Mutating a nanobody against a bacterial iron-trafficking protein

The target is a probable Fe(2+)-trafficking protein from bacteria.

Target sequence: MARMVHCVKLGREAEGLEKPPLKGEVGKRIFENVSKDAWRMWLEHSKMLINEYRLDLISEAGQRIWMTELDKYFFSGGTEAAQPPPDYVAPKDKQE

Starting nanobody, numbered sequentially along its chain: EVQLVESGGGLVQAGGSLRLSCVASGISIKNHDMAWYRQPPGNERDWVATIEDDDTKYADSVKGRFTVSRDNAKNTLYLQMNSLEPEDTATYYCWDYAFEIWGQGTLVTVSS

A model of the two together, with the target as the first chain:
């Protein structure tokens, strides 16, 4: 039986992660409050941030930005609950 | 441009040894749980080993022969493979549990 969490991003019960994805208190908080689907949504979102802003996640500065954006995405600044980007699709570079 | 790149594969005779490397770029693997998987030809990916901080775990088929380790300063995960057998032939992949990314793989062929 899959472990269920109340996902703060989705605003509903959903299947949780099998283990904390990160160490420490932030990893525990994600494990307890973020669903598997929402974590993958964050990873997809963060790829766009990394590419668009050329974040270097080897550096402490880049890691700090990534962690700040993670916190905003799930827990505090800029949270409008449970709104996956409905217009996010892989870019089809057909006209606009 | 976050990626994992494996290297160190090749052709080796049974009983031989190889050391695989997985270099991360664009992210630090410090504090990440990491793993090695392998995909024998025509089969699914099988778990080989996991490293969590200083804790290591191994599939029964490789225990005692393989050792996973990492060097945080070089941002590199290693797999030391000893006493290789033909059934160890596979493409070997590293995996980052936090980012859920694979490397492109490195082929190991063990001849009898």

Every structure and binding change here comes from a computer model judging predicted interfaces, and none is measured.

1. Problem: Is the Ile27Lys + Phe99Met variant predicted to bind the target worse than the starting nanobody? Solution: Yes, far worse, and the model cannot place it reliably. In the starting design, Ile27 in CDR1 and Phe99 in CDR3 both lie against target Leu57, and Phe99 also meets target Trp66. A charge and a flexible chain probably suit this hydrophobic patch less well. The starting design remains the incumbent.

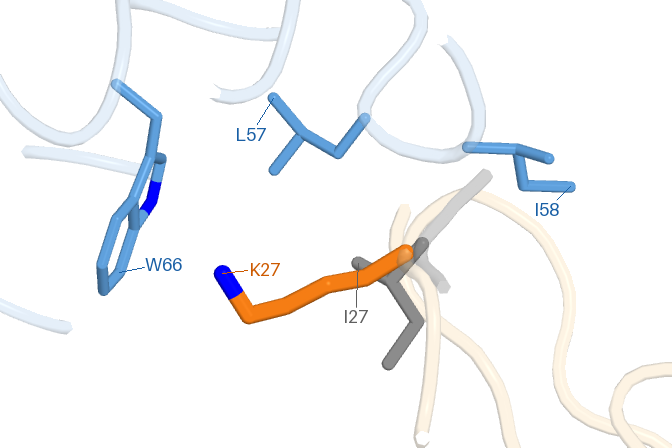
Ile27Lys near target Leu57, Ile58 and Trp66, with the old side chain gray, the new one orange and target residues blue. Here and below, any dashes link polar atoms that lie close in one sampled model; some don't hold up in repeat predictions, and the text doesn't count them.

2. Problem: How would Gly26Pro + Ser28Gly + Tyr97Ser + Glu100Asp change the predicted interaction with the target? Solution: It would weaken it, and the binding position is uncertain. The incumbent's Gly26 and Ser28 hydrogen-bond to target Leu57, backbone to backbone, and proline and glycine may disturb that loop shape. In CDR3, Tyr97 rests on target Lys19 and Glu100 forms a salt bridge with target Arg40. Shorter side chains may not reach these partners.

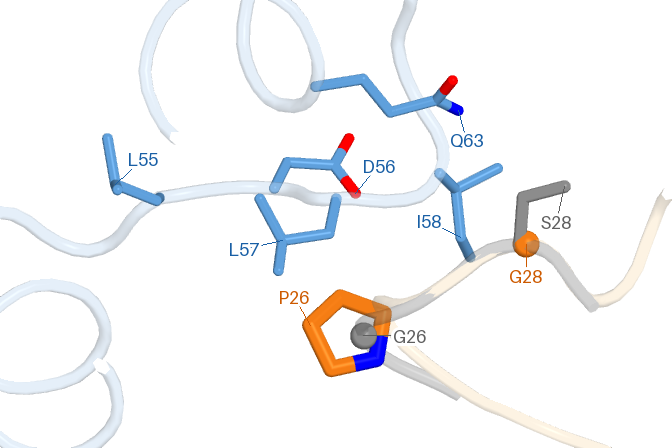
Gly26Pro + Ser28Gly, overlaid on the earlier design's pose, near target Leu55, Leu57 and Ile58.

3. Problem: Is Ala98Gln + Glu100Trp likely to make the binder stickier toward the target? Solution: No, it is predicted to be less sticky. Gln98 touches target Leu22 but lacks the backbone hydrogen bond that Ala98 makes to target Trp39. Trp100 spreads across target Leu17, Lys36, Trp39, Arg40 and Leu43, yet cannot form a salt bridge with Arg40. The wider contact apparently does not repay the lost polar bonds.

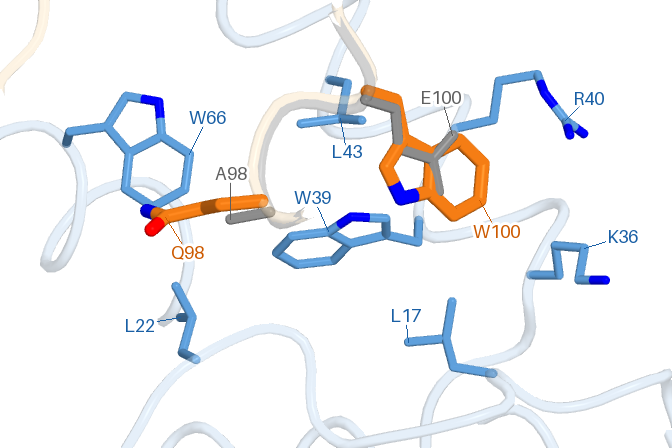
Ala98Gln + Glu100Trp among target Leu17, Leu22, Trp39, Arg40 and Leu43.

4. Problem: Is the Gly26Asn + His32Arg variant predicted to bind the target worse? Solution: No, better, and it becomes the incumbent. Gly26 bonded only to target Leu57, whereas Asn26 hydrogen-bonds to the backbone of both target Leu55 and Leu57, a job well suited to its amide. The unchanged Tyr97 also gains hydrogen bonds to the backbone of target Glu18 and Lys19 and settles against target Pro21. Neither histidine nor arginine at CDR1 position 32 holds a steady contact, so Asn26 offers the more visible explanation, though Arg32 could act indirectly.

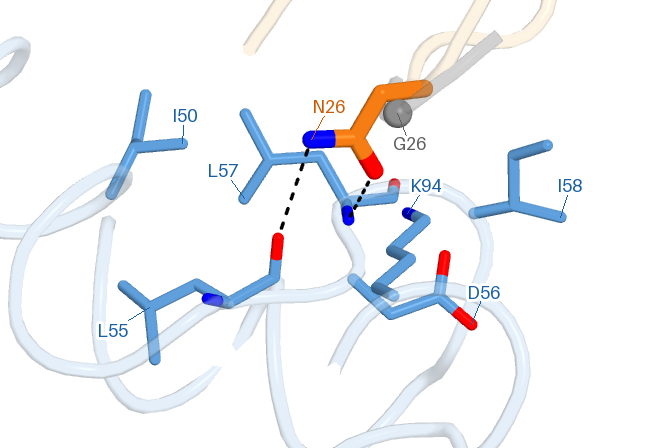
Gly26Asn beside target Leu55, Asp56, Leu57 and Ile58.

5. Problem: How would Asn26Lys + Tyr97Gly + Phe99Tyr + Glu100Ile change the predicted interaction? Solution: It would weaken it greatly, leaving no dependable bound arrangement. The candidate gives up the Asn26 amide, the entire Tyr97 side chain and the charge that pairs Glu100 with target Arg40. It also adds a hydroxyl to the ring facing target Leu57 and Trp66. Any of these could contribute.

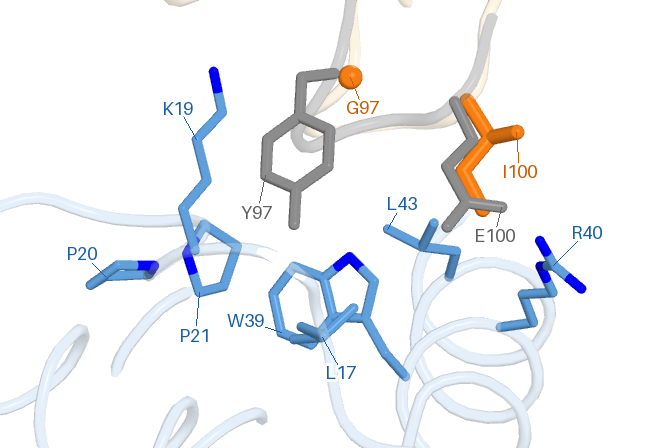
Tyr97Gly + Glu100Ile, overlaid on the earlier design's pose, near target Lys19, Pro21, Arg40 and Leu43.

6. Problem: Is Asn26Leu + Tyr97Leu likely to make the binder stickier? Solution: No, the prediction is far less sticky. Leu26 has a backbone hydrogen bond with target Leu57 but none with Leu55. Leu97 still lies against target Lys19 and Pro21, while the bonds to the backbone of target Glu18 and Lys19 disappear. Since the nonpolar contact survives, these target loops seem to reward side chains that can hydrogen-bond.

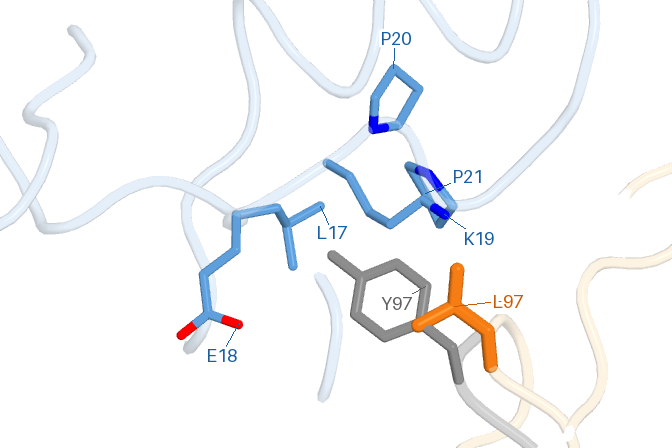
Tyr97Leu beside target Glu18, Lys19 and Pro21.

7. Problem: Is the Asp53Arg + Ala98Ser variant expected to bind the target worse? Solution: Yes, worse. Asp53 in CDR2 forms a salt bridge with target Lys23, whereas Arg53, which shares the lysine's positive charge, finds no lasting partner. Ser98 behaves like alanine, touching target Pro21 and keeping the backbone bond to target Trp39. The charge reversal is therefore the likelier cause.

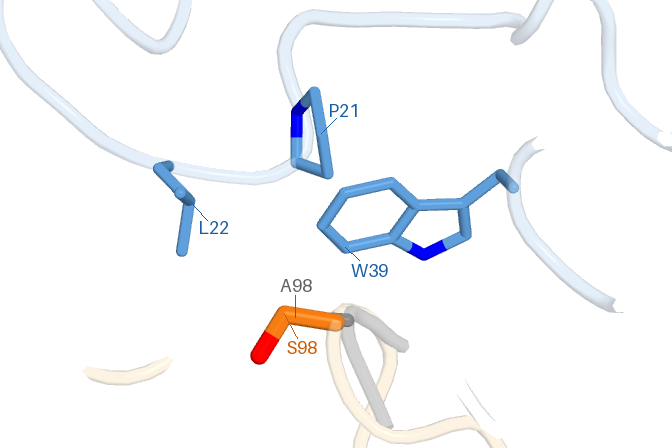
Ala98Ser near target Pro21, Leu22 and Trp39.

8. Problem: How would Ile27Leu + Glu52Trp + Asp53Trp + Glu100Leu change the predicted interaction? Solution: It would weaken it. The incumbent's Glu52, Asp53 and Glu100 form salt bridges with target Lys19, Lys23 and Arg40, respectively, and all are lost. Both tryptophans instead lean on target Lys23, and Leu100 retains only target Leu43. Leu27 merely grazes target Leu57 and Ile58, and binder Asp33 stops nestling against target Lys19. Hydrophobic bulk seems a poor substitute for this charge pairing.

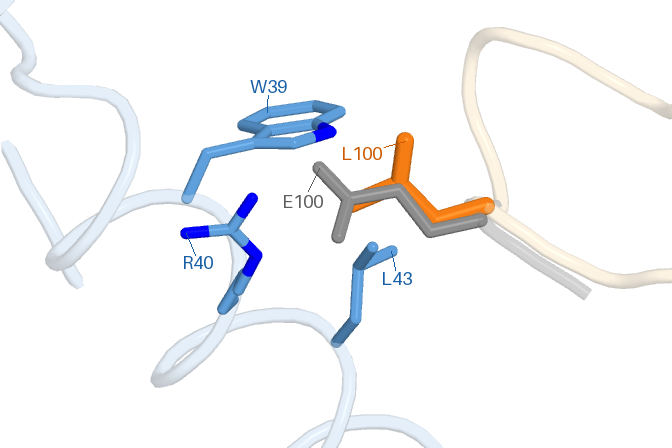
Glu100Leu near target Trp39, Arg40 and Leu43.

9. Problem: Is Asn26Gly + Lys57Glu likely to make the binder stickier? Solution: No, it is modelled as less sticky. Restoring glycine leaves a backbone hydrogen bond with target Leu57 and removes the bond to target Leu55. The binder's own position 57, in CDR2, has no consistent contact as lysine or glutamate. This supports a role for Asn26, although the charge reversal could also matter at a distance.

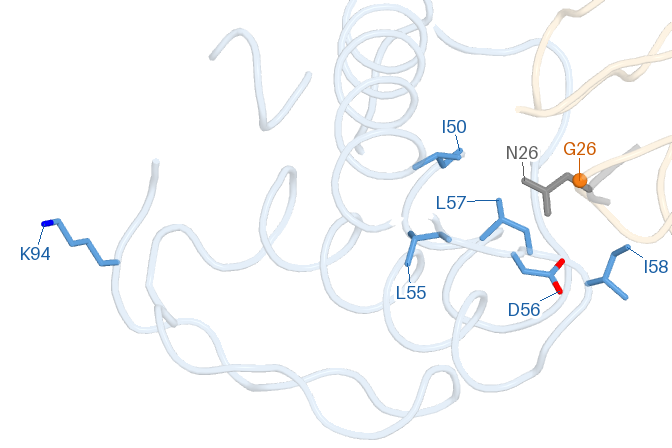
Asn26Gly beside target Leu55, Asp56, Leu57 and Ile58.

10. Problem: Is the Asn26Gly + Arg32His + Tyr97His + Ala98Leu variant predicted to bind worse? Solution: Yes, far worse, with no trustworthy placement on the target. The CDR1 mutations undo the gains of candidate 4. Histidine may be too short to reproduce the bonds from Tyr97 to target Glu18 and Lys19, and leucine adds bulk where Ala98 sits by target Pro21 and Trp39. Without a reliable structure, these explanations remain tentative.

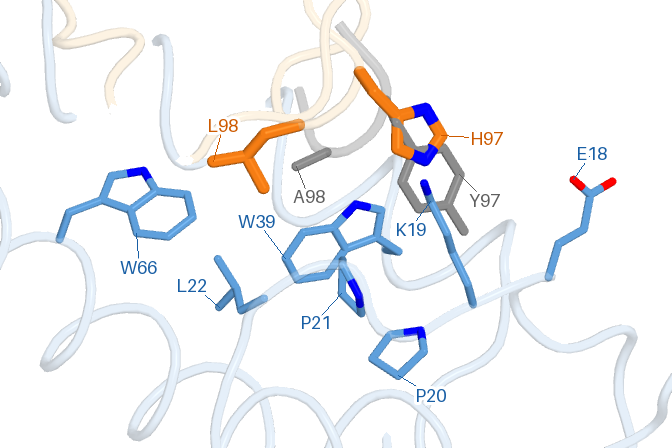
Tyr97His + Ala98Leu near target Glu18, Lys19, Pro21 and Trp39.

11. Problem: How would Asn26Ile + Asp33Gln + Glu52Trp + Tyr97Phe change the predicted interaction? Solution: It would weaken it sharply, and the model settles on no convincing complex. In the incumbent, Asp33 in CDR1 pairs with target Lys19 and Lys23, and Glu52 with Lys19. Both charges go, along with the Asn26 amide and the Tyr97 hydroxyl. The combined loss of polar groups plausibly explains the result.

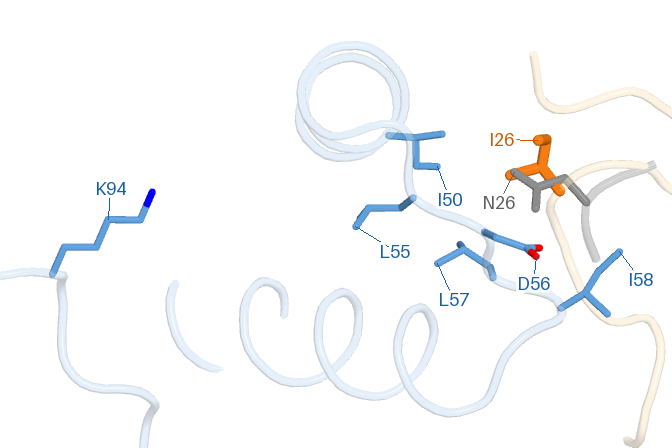
Asn26Ile near target Leu55, Leu57 and Ile58.

12. Problem: Is Ser28Asn + Asp53Glu + Tyr97Asp + Ala98Gly likely to make the binder stickier? Solution: No, it is predicted to be much less sticky, and its position is unresolved. Ser28 only brushes target Ile58 in the incumbent, and Glu53 keeps the charge that suits target Lys23. The CDR3 mutations look more disruptive, because they remove the ring and the methyl group that Tyr97 and Ala98 bring to target Pro21.

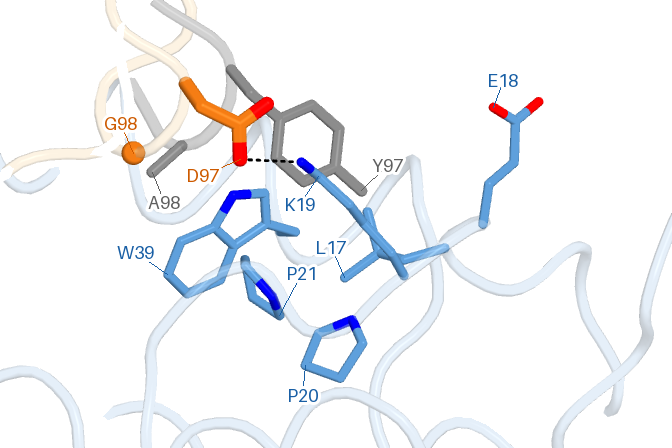
Tyr97Asp + Ala98Gly near target Glu18, Lys19, Pro21 and Trp39.

13. Problem: Is the Asn26Gly + Ala98Leu + Phe99Trp + Glu100Leu variant expected to bind worse? Solution: Yes, far worse. The new CDR3 residues do find partners on the target: Leu98 meets Leu22, Trp39 and Trp66, Trp99 adds Leu43, and Leu100 meets Leu17, Trp39 and Arg40. But a backbone hydrogen bond replaces the salt bridge to target Arg40, and Gly26 hardly reaches target Leu57. The unchanged Tyr97 also loses its hydrogen bonds and its contact with target Pro21, suggesting that the bulkier loop sits differently.

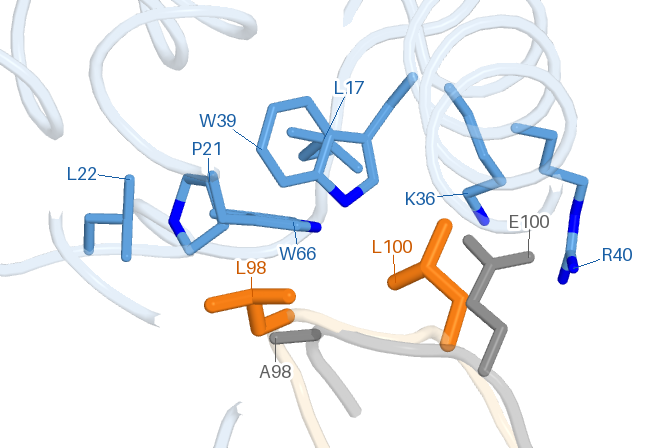
Ala98Leu + Glu100Leu among target Leu17, Leu22, Trp39, Arg40 and Trp66.

14. Problem: How would Ile27Leu + Ser28Trp + Asn31Gly + Asp33Phe change the predicted interaction? Solution: It would strengthen it, and this CDR1 candidate becomes the incumbent. Where Ser28 only skimmed target Ile58, Trp28 lies against target Leu57, Gln63, Trp66 and Met67, a largely nonpolar surface suited to a broad ring. Gly31 turns a faint contact with target Lys23 into a backbone hydrogen bond, and Phe99 gains target Leu43. These gains seem to outweigh the costs: Leu27 touches target Leu57 only lightly, and Phe33 rests on target Lys19 without the salt bridges of Asp33. No candidate isolates any one mutation's share.

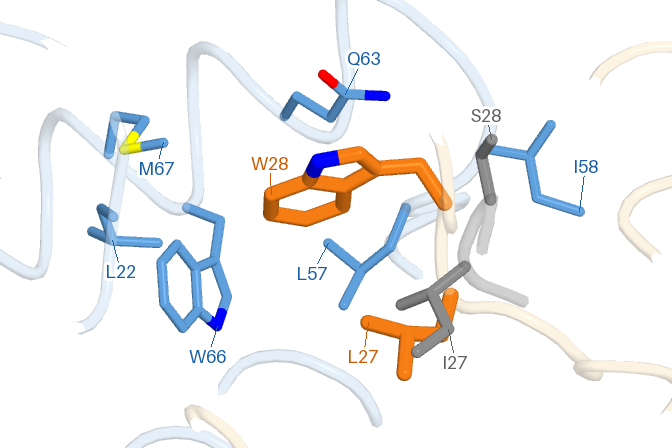
Ile27Leu + Ser28Trp near target Leu57, Ile58, Gln63, Trp66 and Met67.

15. Problem: Is Gly31Leu + Phe99Leu likely to make the binder stickier? Solution: No, it is computed to be far less sticky, with no credible docking position. A side chain at position 31 may hinder the close backbone approach to target Lys23. Leu99 stays hydrophobic but probably fills the space by target Leu43, Leu57 and Trp66 less well than phenylalanine.

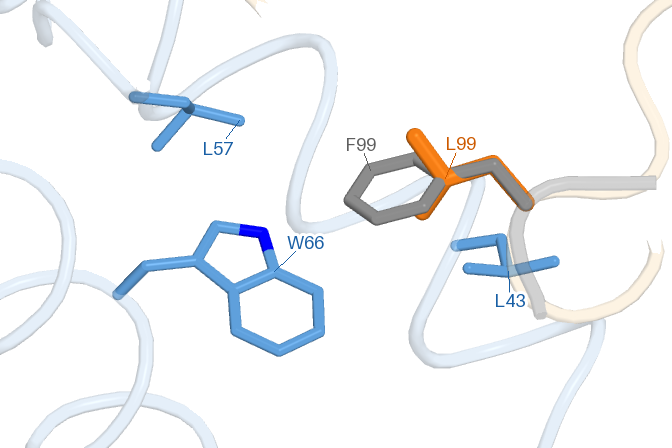
Phe99Leu near target Leu43, Leu57 and Trp66.

16. Problem: Is the Gly31Trp + Glu100Asp variant predicted to bind worse? Solution: Yes, far worse. Trp31 presses against target Lys23 but lacks the backbone hydrogen bond of Gly31. Asp100 keeps its charge yet holds no stable contact, whereas Glu100 reaches both target Arg40 and Leu43. Aspartate is one methylene shorter, so reach appears to matter as well as charge.

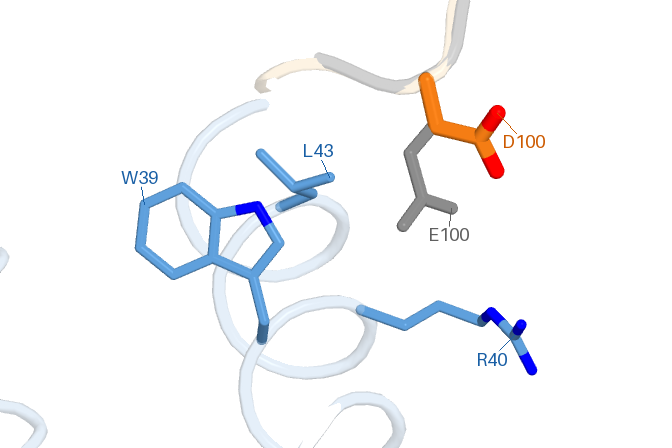
Glu100Asp near target Trp39, Arg40 and Leu43.

17. Problem: How would Asn26Asp + Phe99Val change the predicted interaction? Solution: It would weaken it greatly, and the bound arrangement is in doubt. Aspartate resembles asparagine in shape, but its side chain cannot donate hydrogen bonds, which may matter beside the backbone of target Leu55 and Leu57. Valine is probably too small to span target Leu43, Leu57 and Trp66 as Phe99 does.

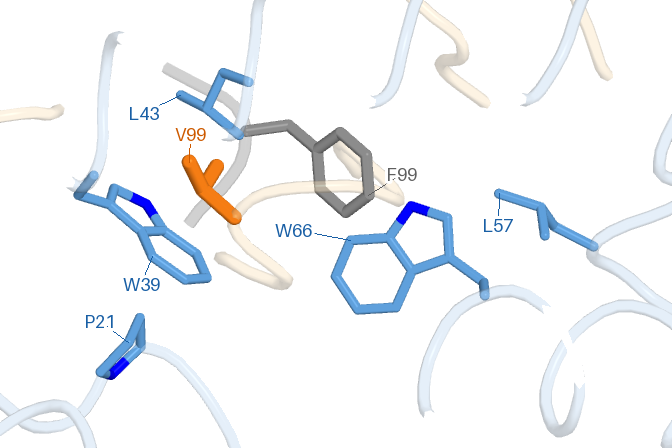
Phe99Val near target Leu43, Leu57 and Trp66.

The best design is candidate 14, which carries Gly26Asn + Ile27Leu + Ser28Trp + Asn31Gly + His32Arg + Asp33Phe. It is predicted to bind far better than the starting nanobody, with a confidently modelled interface.

Final sequence: EVQLVESGGGLVQAGGSLRLSCVASNLWIKGRFMAWYRQPPGNERDWVATIEDDDTKYADSVKGRFTVSRDNAKNTLYLQMNSLEPEDTATYYCWDYAFEIWGQGTLVTVSS

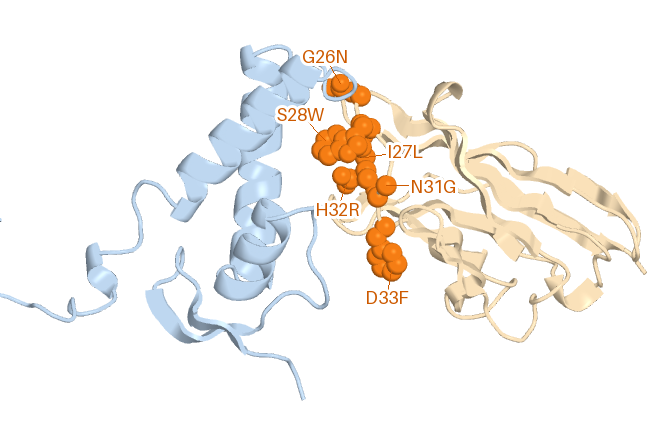
The whole final complex, with the target pale blue, the binder pale orange and side chains that differ from the start as orange spheres.

What does this target want from a binder? The predictions favor aromatic cover around target Leu57 and Trp66, supplied by Trp28 and Phe99. They favor hydrogen bonds to the target's loop backbones, from Asn26 at Leu55 and Leu57 and from Tyr97 at Glu18 and Lys19. Small residues suit positions 31 and 98, where the binder's own backbone bonds to target Lys23 and Trp39. Acids suit the target's positive charges, with Glu52 and Asp53 by Lys19 and Lys23, and the long Glu100 by Arg40. Position 33 can give up its acid for phenylalanine, at least alongside the other CDR1 mutations.

The predictions disfavor trading the remaining acids for hydrophobic bulk, placing a positive charge at position 53, shortening Glu100, enlarging Gly31, crowding position 98, and replacing Asn26, Tyr97 or Phe99. Because every candidate combines mutations, these preferences are inferences from patterns across candidates. Added bulk looks most promising where it covers unused nonpolar surface while the main polar anchors stay in place.